# A nanobody against ribosomal RNA small subunit methyltransferase G

The starting design was a 112-residue nanobody lying against a largely helical surface of ribosomal RNA small subunit methyltransferase G from Borreliaceae. All structures and binding effects described here are model predictions, not experimental findings.

Target sequence, possibly a single domain: MISDIEFALSEHNFQFAYKDLQKINLYIKRILLLNTRFNLISNSNSNFNSILNLHVIDSLLGLSTVKEINPSEVLDVGSGAGFPGIILAIFDSSRKYYLLERSKKKSTFLKMIKLELDLENVKILEYEIEKEKKKYEFITIRAFRNMNEYALILKNLLKGGGLIMAYKGKFDRINLEVNQIKNLFSKIEVKSLNSKLRVDRNLVLLYR

Starting nanobody, numbered sequentially rather than by an antibody scheme: EVQLVESGGGLVQAGGSLRLSCVASGIISSRHSMAWYRQPPGNERDWVATIGKSGSVYADSVKGRFTVSRDNAKNTLYLQMNSLEPEDTATYYCWDVSRQIWGQGTLVTVSS

Here is the predicted structure of the unmutated complex.
């Protein structure tokens, strides 16, 4: 458990403290224990190694981009079980993370995790995105939906010079989606996220 | 080597109240997150409430009826259970989040 987390982080050259390993271990165990109650992840992927590699490591692949842009705060939209928002907040404890999740079940789970992991830098927002009035420098989203479905709404929540970081899969589909939204943004950048466990992971950066 | 011992369970009529206690053999402070879970007969262990540094959160099924609290001077976690229902029948477990240890449980039976 702890050793599996340490090994996976080391294989991807992530820096970590022992307290980070402890928080990740607890977080995965809570997901496994409570998944049927809260509908956090698919049952086919409801095991320790799948959560670690498909969700935890995947979330961390965006951390360097957050640090490079260096926003004062980050909004994670549709946080679900907390990916990427909780994971980023664990490894980036000096930065404020807002986790927007309209589902009462999932937001209750996130509130529990915030308390259990003592995440002072996390705030859970339990409402629909359309009700959000605050503007952000940096917005994260990890969803299987076409970016066309959310790009305009999220753009309207960006400060000038801000960006959306979308976790995406295959490059072919990204190119098709980018073509549908390219005129909404001043710049679109695709960053490859090669990992030992999966290919075809990319970050799409949508600059206002 | 910290141990958690729950007590206060028993048989109670629907609508009644019970207060569960969980005594730790080590120090419990405001910095330790603690939780209550329950396991109904023949079912999975289910989350009830968590108390942490900055507050408490409750499962919807118990919100407004149950209150989690702690007395750090006595190294004790409490669960005040009011307006008990037959569906609250379960073995109740104390959980020390930081140490990742379970108590042995205390049985609560709510009869109609």
């Amino acid at each position: 458990m702890i050793s599996d987390i340490e090994f996976a982080l080391s294989e991807h050259n992530f820096q970590f403290a022992y307290k980070d390993l402890q928080k990740i271990n607890l977080y995965i165990k809570r997901i496994l224990l409570l998944n049927t109650r809260f509908n956090l992840i698919s049952n086919s992927n409801s095991n320790f190694n799948s959560i670690l590699n498909l969700h935890v490591i995947d979330s961390l692949l965006g951390l360097s981009t957050v640090k490079e842009i260096n926003p004062s705060e980050v909004l994670d939209v549709g946080s679900g079980a907390g990916f990427p928002g909780i994971i980023l907040a664990i490894f980036d404890s000096s930065r404020k993370y807002y986790l927007l999740e309209r589902s009462k079940k999932k937001s209750t789970f996130l509130k529990m995790i915030k308390l259990e992991l003592d995440l002072e830098n996390v705030k859970i927002l339990e409402y629909e995105i359309e009700k959000e009035k605050k503007k952000y420098e940096f917005i994260t989203i990890r969803a299987f939906r076409n970016m066309n479905e959310y790009a305009l709404i999220l753009k309207n929540l960006l400060k000038g010079g801000g960006l959306i970081m979308a976790y995406k899969g295959k490059f072919d589909r990204i190119n098709l989606e980018v073509n549908q939204i390219k005129n909404l943004f001043s710049k679109i950048e695709v960053k490859s996220l090669n990992s030992k466990l999966r290919v075809d992971r990319n970050l799409v950066l949508l600059y206002r | 080597e910290v141990q958690l011992v729950e007590s206060g369970g028993g048989l109670v009529q629907a609508g009644g109240s019970l207060r569960l206690s969980c005594v730790a053999s080590g120090i419990i402070s405001s910095r330790h997150s603690m939780a209550w879970y329950r396991q109904p007969p023949g079912n999975e262990r289910d989350w009830v409430a968590t108390i942490g540094k900055s507050g408490s959160v409750y499962a919807d099924s118990v919100k407004g009826r149950f209150t989690v609290s702690r007395d750090n001077a006595k190294n004790t976690l409490y669960l005040q259970m009011n307006s008990l229902e037959p569906e609250d029948t379960a073995t109740y477990y104390c959980w020390d989040v930081s140490r990742q240890i379970w108590g042995q449980g205390t049985l609560v039976t709510v009869s109609s």

The framework supplied much of the contact. Its Trp47 lay against the target's Leu34, Phe38, Thr108 and Met112, while its Tyr37 rested on Leu33 and hydrogen-bonded to Arg30. The binder's Asp46 formed a salt bridge with Arg37, and its Asp60 and Lys63 lay near Lys104.

In CDR1, Ser33 hydrogen-bonded to the backbone of the target's Leu115. In CDR2, Thr50 hydrogen-bonded to Glu116, Lys53 paired with Glu120, and Val57 leaned on Lys111, Met112 and Leu115. In CDR3, Trp95 covered Arg30, Val97 met Leu26 and Glu116, and Gln100 hydrogen-bonded to Lys29.

Every replacement below was made in the binder, starting from the best design so far, called the parent.

## Trial 1: Thr50→Ala

Introduced into the parent, Thr50→Ala produced a predicted loss in binding. Threonine had both touched and hydrogen-bonded to the target's Glu116, whereas alanine only grazed Leu115. The binder's Tyr37 picked up a hydrogen bond to Glu116 and its Lys53 settled against Glu120, but these apparently did not make up for the lost hydroxyl and methyl groups.

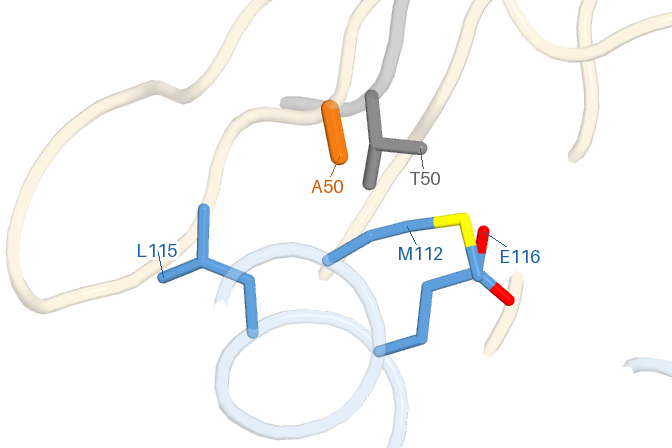
Thr50→Ala beside the target's Met112, Leu115 and Glu116, with the old side chain gray, the new one orange and target residues blue. In every panel, a dashed line is a polar contact in that particular model; only those that persist from model to model count as bonds in the text.

## Trial 2: Gly55→Val and Ser56→Thr

For Gly55→Val with Ser56→Thr, the computed verdict was improved binding. Both CDR2 positions had only brushed the target's Leu115; valine still did, and threonine made no lasting contact. Elsewhere, the binder's Tyr37 gained a hydrogen bond to Glu116, while Lys53 lost its salt bridge and Val57 left Leu115. These β-branched residues may have adjusted the loop's shape, though the contacts gave no clear explanation. The pair was carried forward.

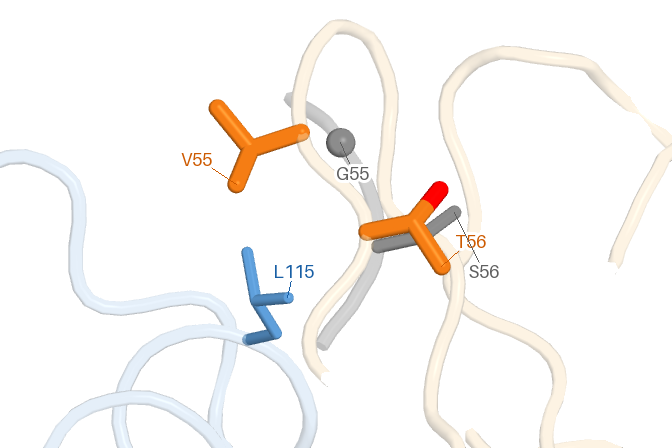
Gly55→Val and Ser56→Thr near the target's Leu115.

## Trial 3: Thr50→Val and Tyr58→Thr

As a result of Thr50→Val and Tyr58→Thr, predicted affinity was lost. Valine, similar to threonine in shape, stayed on the target's Leu115 and reached Met112, but could not hydrogen-bond to Glu116. Position 58 gave up its faint contact with Thr108, and the backbone of the binder's Trp47 gained a hydrogen bond to Arg37. Either replacement could have caused the decline.

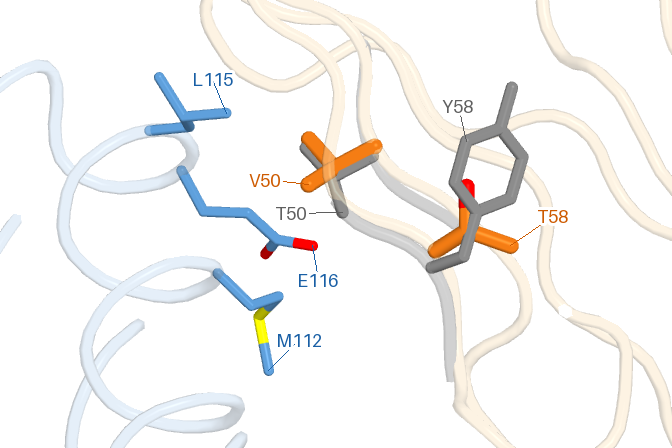
Thr50→Val and Tyr58→Thr with the target's Met112, Leu115 and Glu116.

## Trial 4: His32→Asn and Gln100→Glu

With His32→Asn and Gln100→Glu, the modelled binder held the target less firmly. Position 32 in CDR1 made no stable contact in either form. Gln100 had skimmed the target's Gln22 and Leu26, and glutamate lost even that. Such small contact changes left the result unexplained.

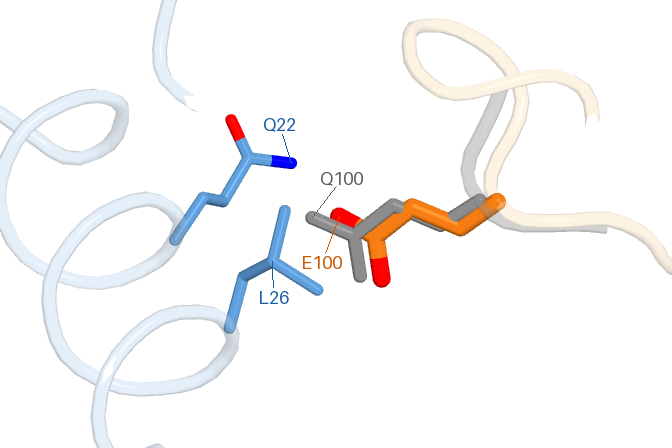
Gln100→Glu near the target's Gln22 and Leu26.

## Trial 5: Gly52→Arg

Gly52→Arg was predicted to make the nanobody bind worse. Glycine had scarcely reached the target's Leu115, whereas arginine lay against Leu115 and Asp118 and formed a salt bridge with the latter. The binder's Val57 also regained Leu115, and its Trp47 backbone bonded to Arg37. The added contacts did not explain the loss; perhaps CDR2 needed glycine's small size or backbone freedom here.

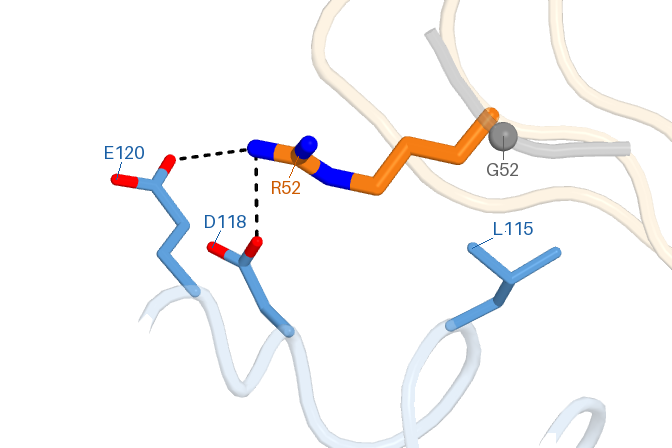
Gly52→Arg beside the target's Leu115, Asp118 and Glu120.

## Trial 6: Trp95→Tyr and Val97→His

Introduced together, Trp95→Tyr and Val97→His produced a predicted loss in binding. Tyrosine still covered the target's Arg30, and histidine added a hydrogen bond to the contact valine had made with Glu116. The binder's Thr50, Val57 and Asp60 also gained contacts. A smaller aromatic face over Arg30 or a bulkier residue at 97 might have been responsible, but the trial could not separate them.

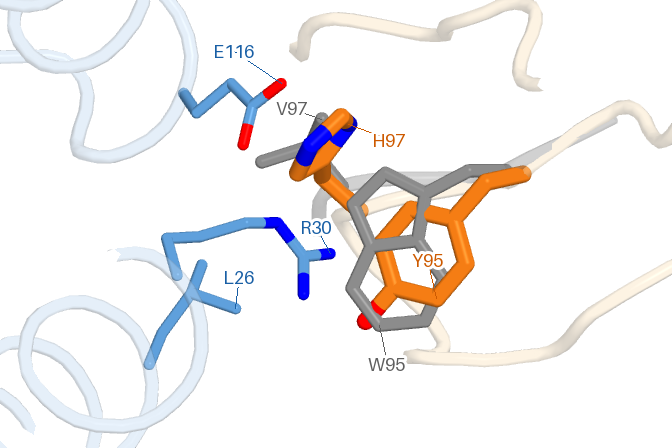
Trp95→Tyr and Val97→His with the target's Leu26, Arg30 and Glu116.

## Trial 7: Ser54→Thr

For Ser54→Thr, the computed verdict was essentially unchanged binding. Neither residue engaged the target, so the extra methyl group presumably had little to act on. The binder's Trp47 backbone gained a hydrogen bond to Arg37 without evident benefit, and the parent was retained.

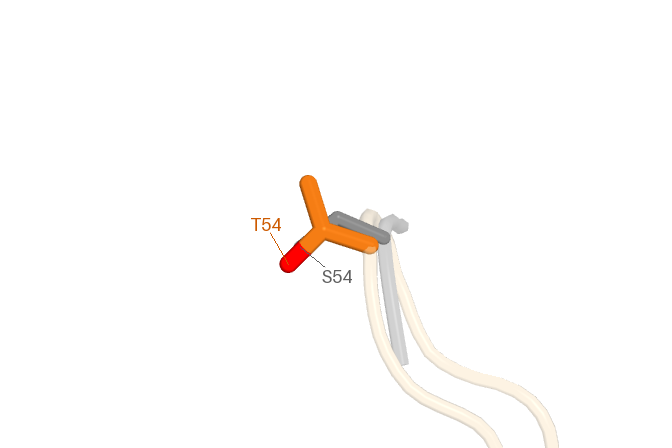
Ser54→Thr, with no target residue close enough to be drawn.

## Trial 8: Ala35→Arg and Val57→Trp

As a result of Ala35→Arg and Val57→Trp, predicted affinity fell sharply. Ala35 had lightly touched the target's Glu116, and Val57 had rested on Lys111. The variant could not be placed reliably on the target, so its contacts were unknown. Both replacements added considerable bulk, making crowding a plausible cause.

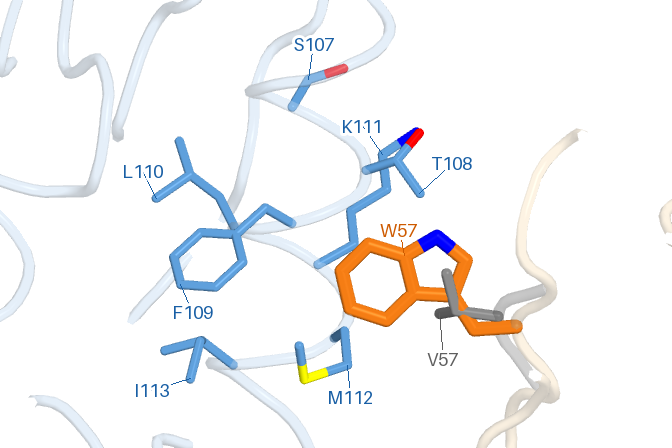
Val57→Trp, laid onto the parent's pose, beside the target's Ser107 to Ile113.

## Trial 9: Ser33→Pro and Val97→Leu

With Ser33→Pro and Val97→Leu, the modelled binder held the target less firmly. Proline touched the target's Leu115 but lost serine's hydrogen bond to its backbone. Leucine, like valine, lay against Glu116. Although the binder's Val57 gained Leu115 and its Trp95 gained Leu26, the lost bond, a constrained CDR1 or the longer side chain at 97 may have cost more.

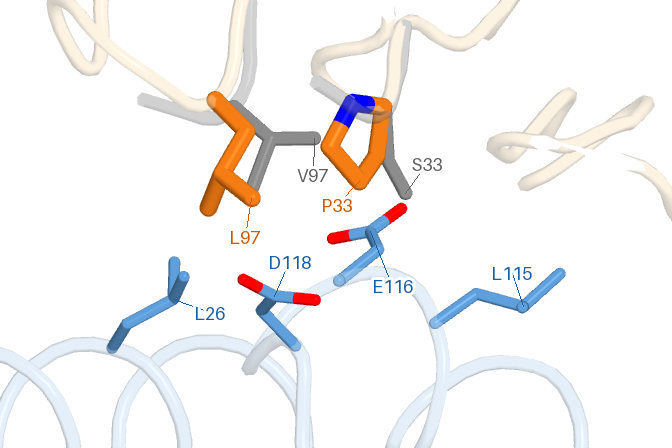
Ser33→Pro and Val97→Leu with the target's Leu26, Leu115, Glu116 and Asp118.

## Trial 10: Ala35→His and Val97→Glu

Ala35→His with Val97→Glu was predicted to make the nanobody bind far worse. Both original residues had bordered the target's Glu116, and no trustworthy pose emerged for the variant. Glutamate at 97 would probably have faced a like charge, while histidine again enlarged position 35. Either could have unseated the binder.

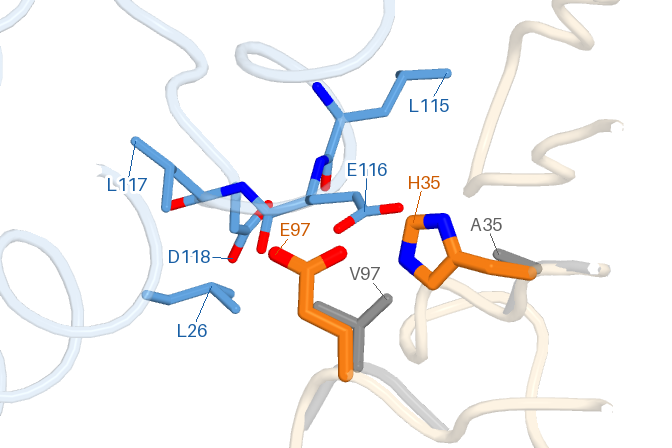
Ala35→His and Val97→Glu, laid onto the parent's pose, near the target's Leu26 and Leu115 to Asp118.

## Trial 11: Thr50→Ile and Gly52→Arg

Introduced into the parent, Thr50→Ile and Gly52→Arg produced a predicted loss in binding. Isoleucine spread over the target's Met112, Leu115 and Glu116 but gave up threonine's hydrogen bond. Arginine, in place of glycine's slight contact, lay on Leu115 and paired with Asp118 and Glu120. Since Gly52→Arg had already been unfavorable alone, isoleucine's share remained uncertain.

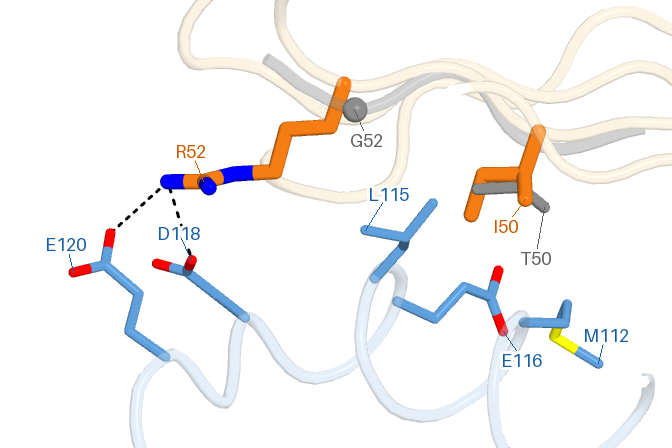
Thr50→Ile and Gly52→Arg with the target's Met112, Leu115, Glu116, Asp118 and Glu120.

## Trial 12: Val97→Thr

For Val97→Thr, the computed verdict was improved binding. Threonine kept valine's contact with the target's Glu116, and the binder's Trp95 gained contact with Leu26. No new hydrogen bond appeared, but exchanging a methyl for a hydroxyl probably suited the neighboring carboxylate without adding bulk or charge. This variant became the parent.

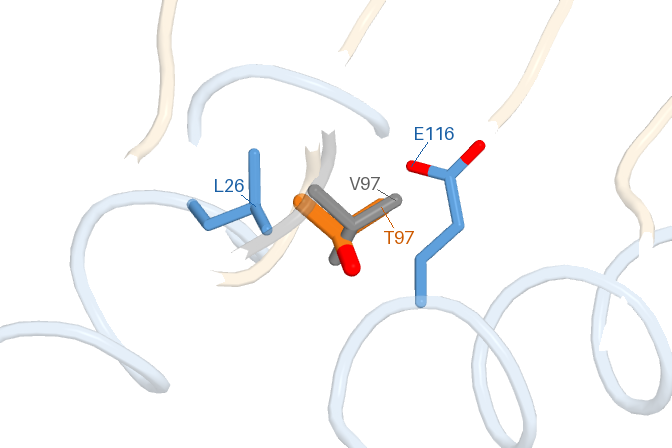
Val97→Thr beside the target's Leu26 and Glu116.

## Trial 13: Lys53→Arg and Val55→Gly

As a result of Lys53→Arg and Val55→Gly, predicted affinity was gained. Lysine had no persistent contact in the parent, whereas arginine formed a salt bridge with Asp118 and lay against Glu120 in an acidic loop of the target. The restored Gly55 brushed Leu115 as valine had.

The binder's Trp95 now hydrogen-bonded to Glu116, while Tyr37 and Thr50 lost their bonds to that residue and Ser33 lost its bond to Leu115. Arginine's broad, charged end offered a plausible reason for the gain, though its effect was not isolated. Both replacements were kept.

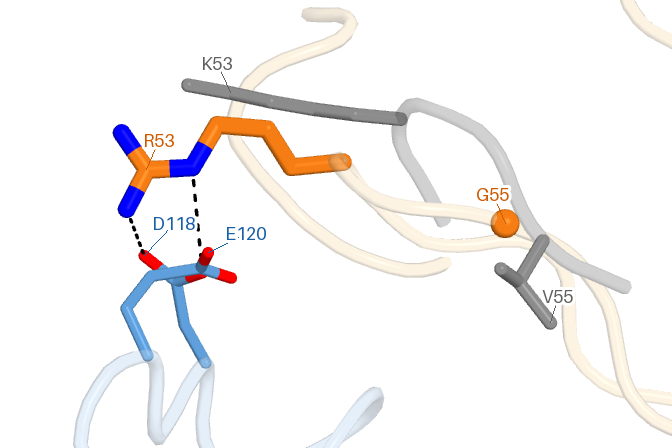
Lys53→Arg and Val55→Gly near the target's Asp118 and Glu120.

## Trial 14: Ser33→Ile and Arg53→Met

With Ser33→Ile and Arg53→Met, the modelled binder held the target much less firmly. Serine had grazed the target's Leu115 and Glu116, while isoleucine pressed on Glu116. Methionine touched Asp118 but lost the salt bridge and the contact with Glu120. Both put nonpolar groups against carboxylates, a mismatch that may explain the large decline.

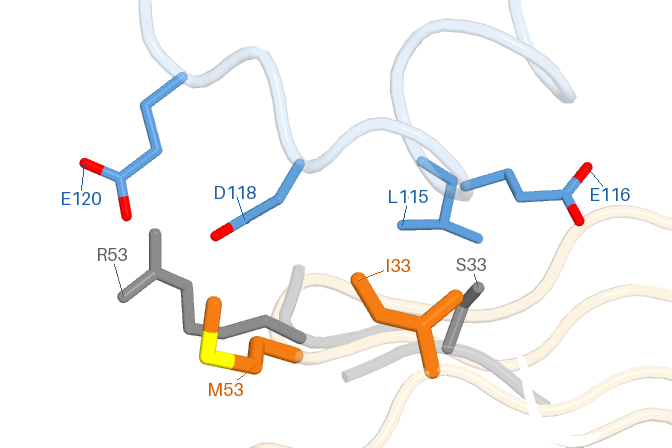
Ser33→Ile and Arg53→Met with the target's Leu115, Glu116, Asp118 and Glu120.

## Trial 15: Thr50→Ser

Thr50→Ser was predicted to make the nanobody bind worse. Threonine had lightly touched the target's Met112 and Leu115, whereas serine hydrogen-bonded to Glu116. The binder's Ser33 gained contact with Glu116, but its Trp95 lost the hydrogen bond there. A hydroxyl alone was apparently insufficient, suggesting that threonine's branched shape also mattered.

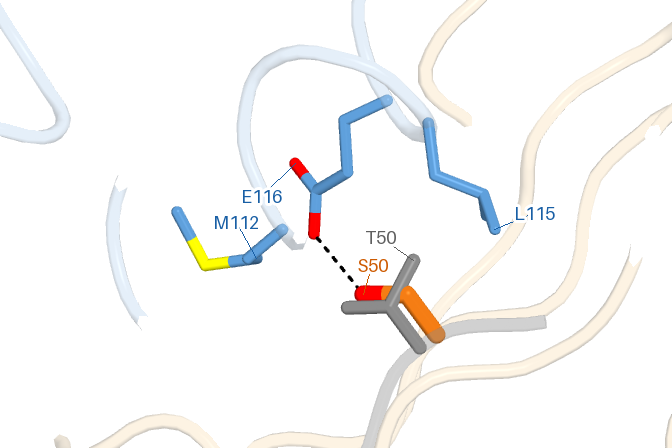
Thr50→Ser beside the target's Met112, Leu115 and Glu116.

## The resulting design

The best design came from trial 13 and differed from the start by Lys53→Arg, Ser56→Thr and Val97→Thr. Its interface was modelled with confidence, and it was predicted to bind far better than the starting nanobody.

Final sequence: EVQLVESGGGLVQAGGSLRLSCVASGIISSRHSMAWYRQPPGNERDWVATIGRSGTVYADSVKGRFTVSRDNAKNTLYLQMNSLEPEDTATYYCWDTSRQIWGQGTLVTVSS

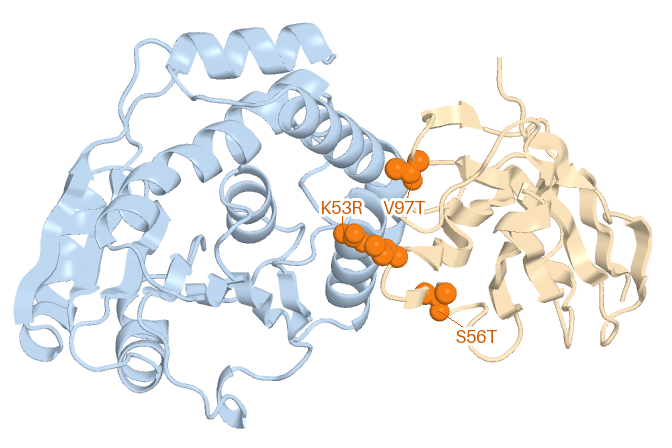
The final complex, with the target pale blue, the binder pale orange and side chains that differ from the start as orange spheres.

## What the target wants from a binder

The predicted interface rested on the binder's aromatic Trp47 over the target's Leu34, Phe38, Thr108 and Met112, its Tyr37 against Arg30 and Leu33, and its acidic Asp46 and Asp60 at Arg37 and Lys104. These positions were never varied, so their importance was inferred from contacts alone.

Around the target's Glu116, the predictions favored compact, polar, β-branched threonines at binder positions 50 and 97. The best design also had a positive Arg53 facing Asp118 and Glu120, a large aromatic Trp95 spanning Arg30 and Glu116, and a modest nonpolar Val57 on Lys111 and Leu115.

The predictions argued against arginine in place of Gly52 and against trimming Thr50. Less certainly, because the replacements came in pairs, they disfavored bulk at 35 and 57, nonpolar residues at 33, 50 and 53, and larger or acidic residues at 97. Extra hydrogen bonds and salt bridges did not by themselves ensure better predicted binding.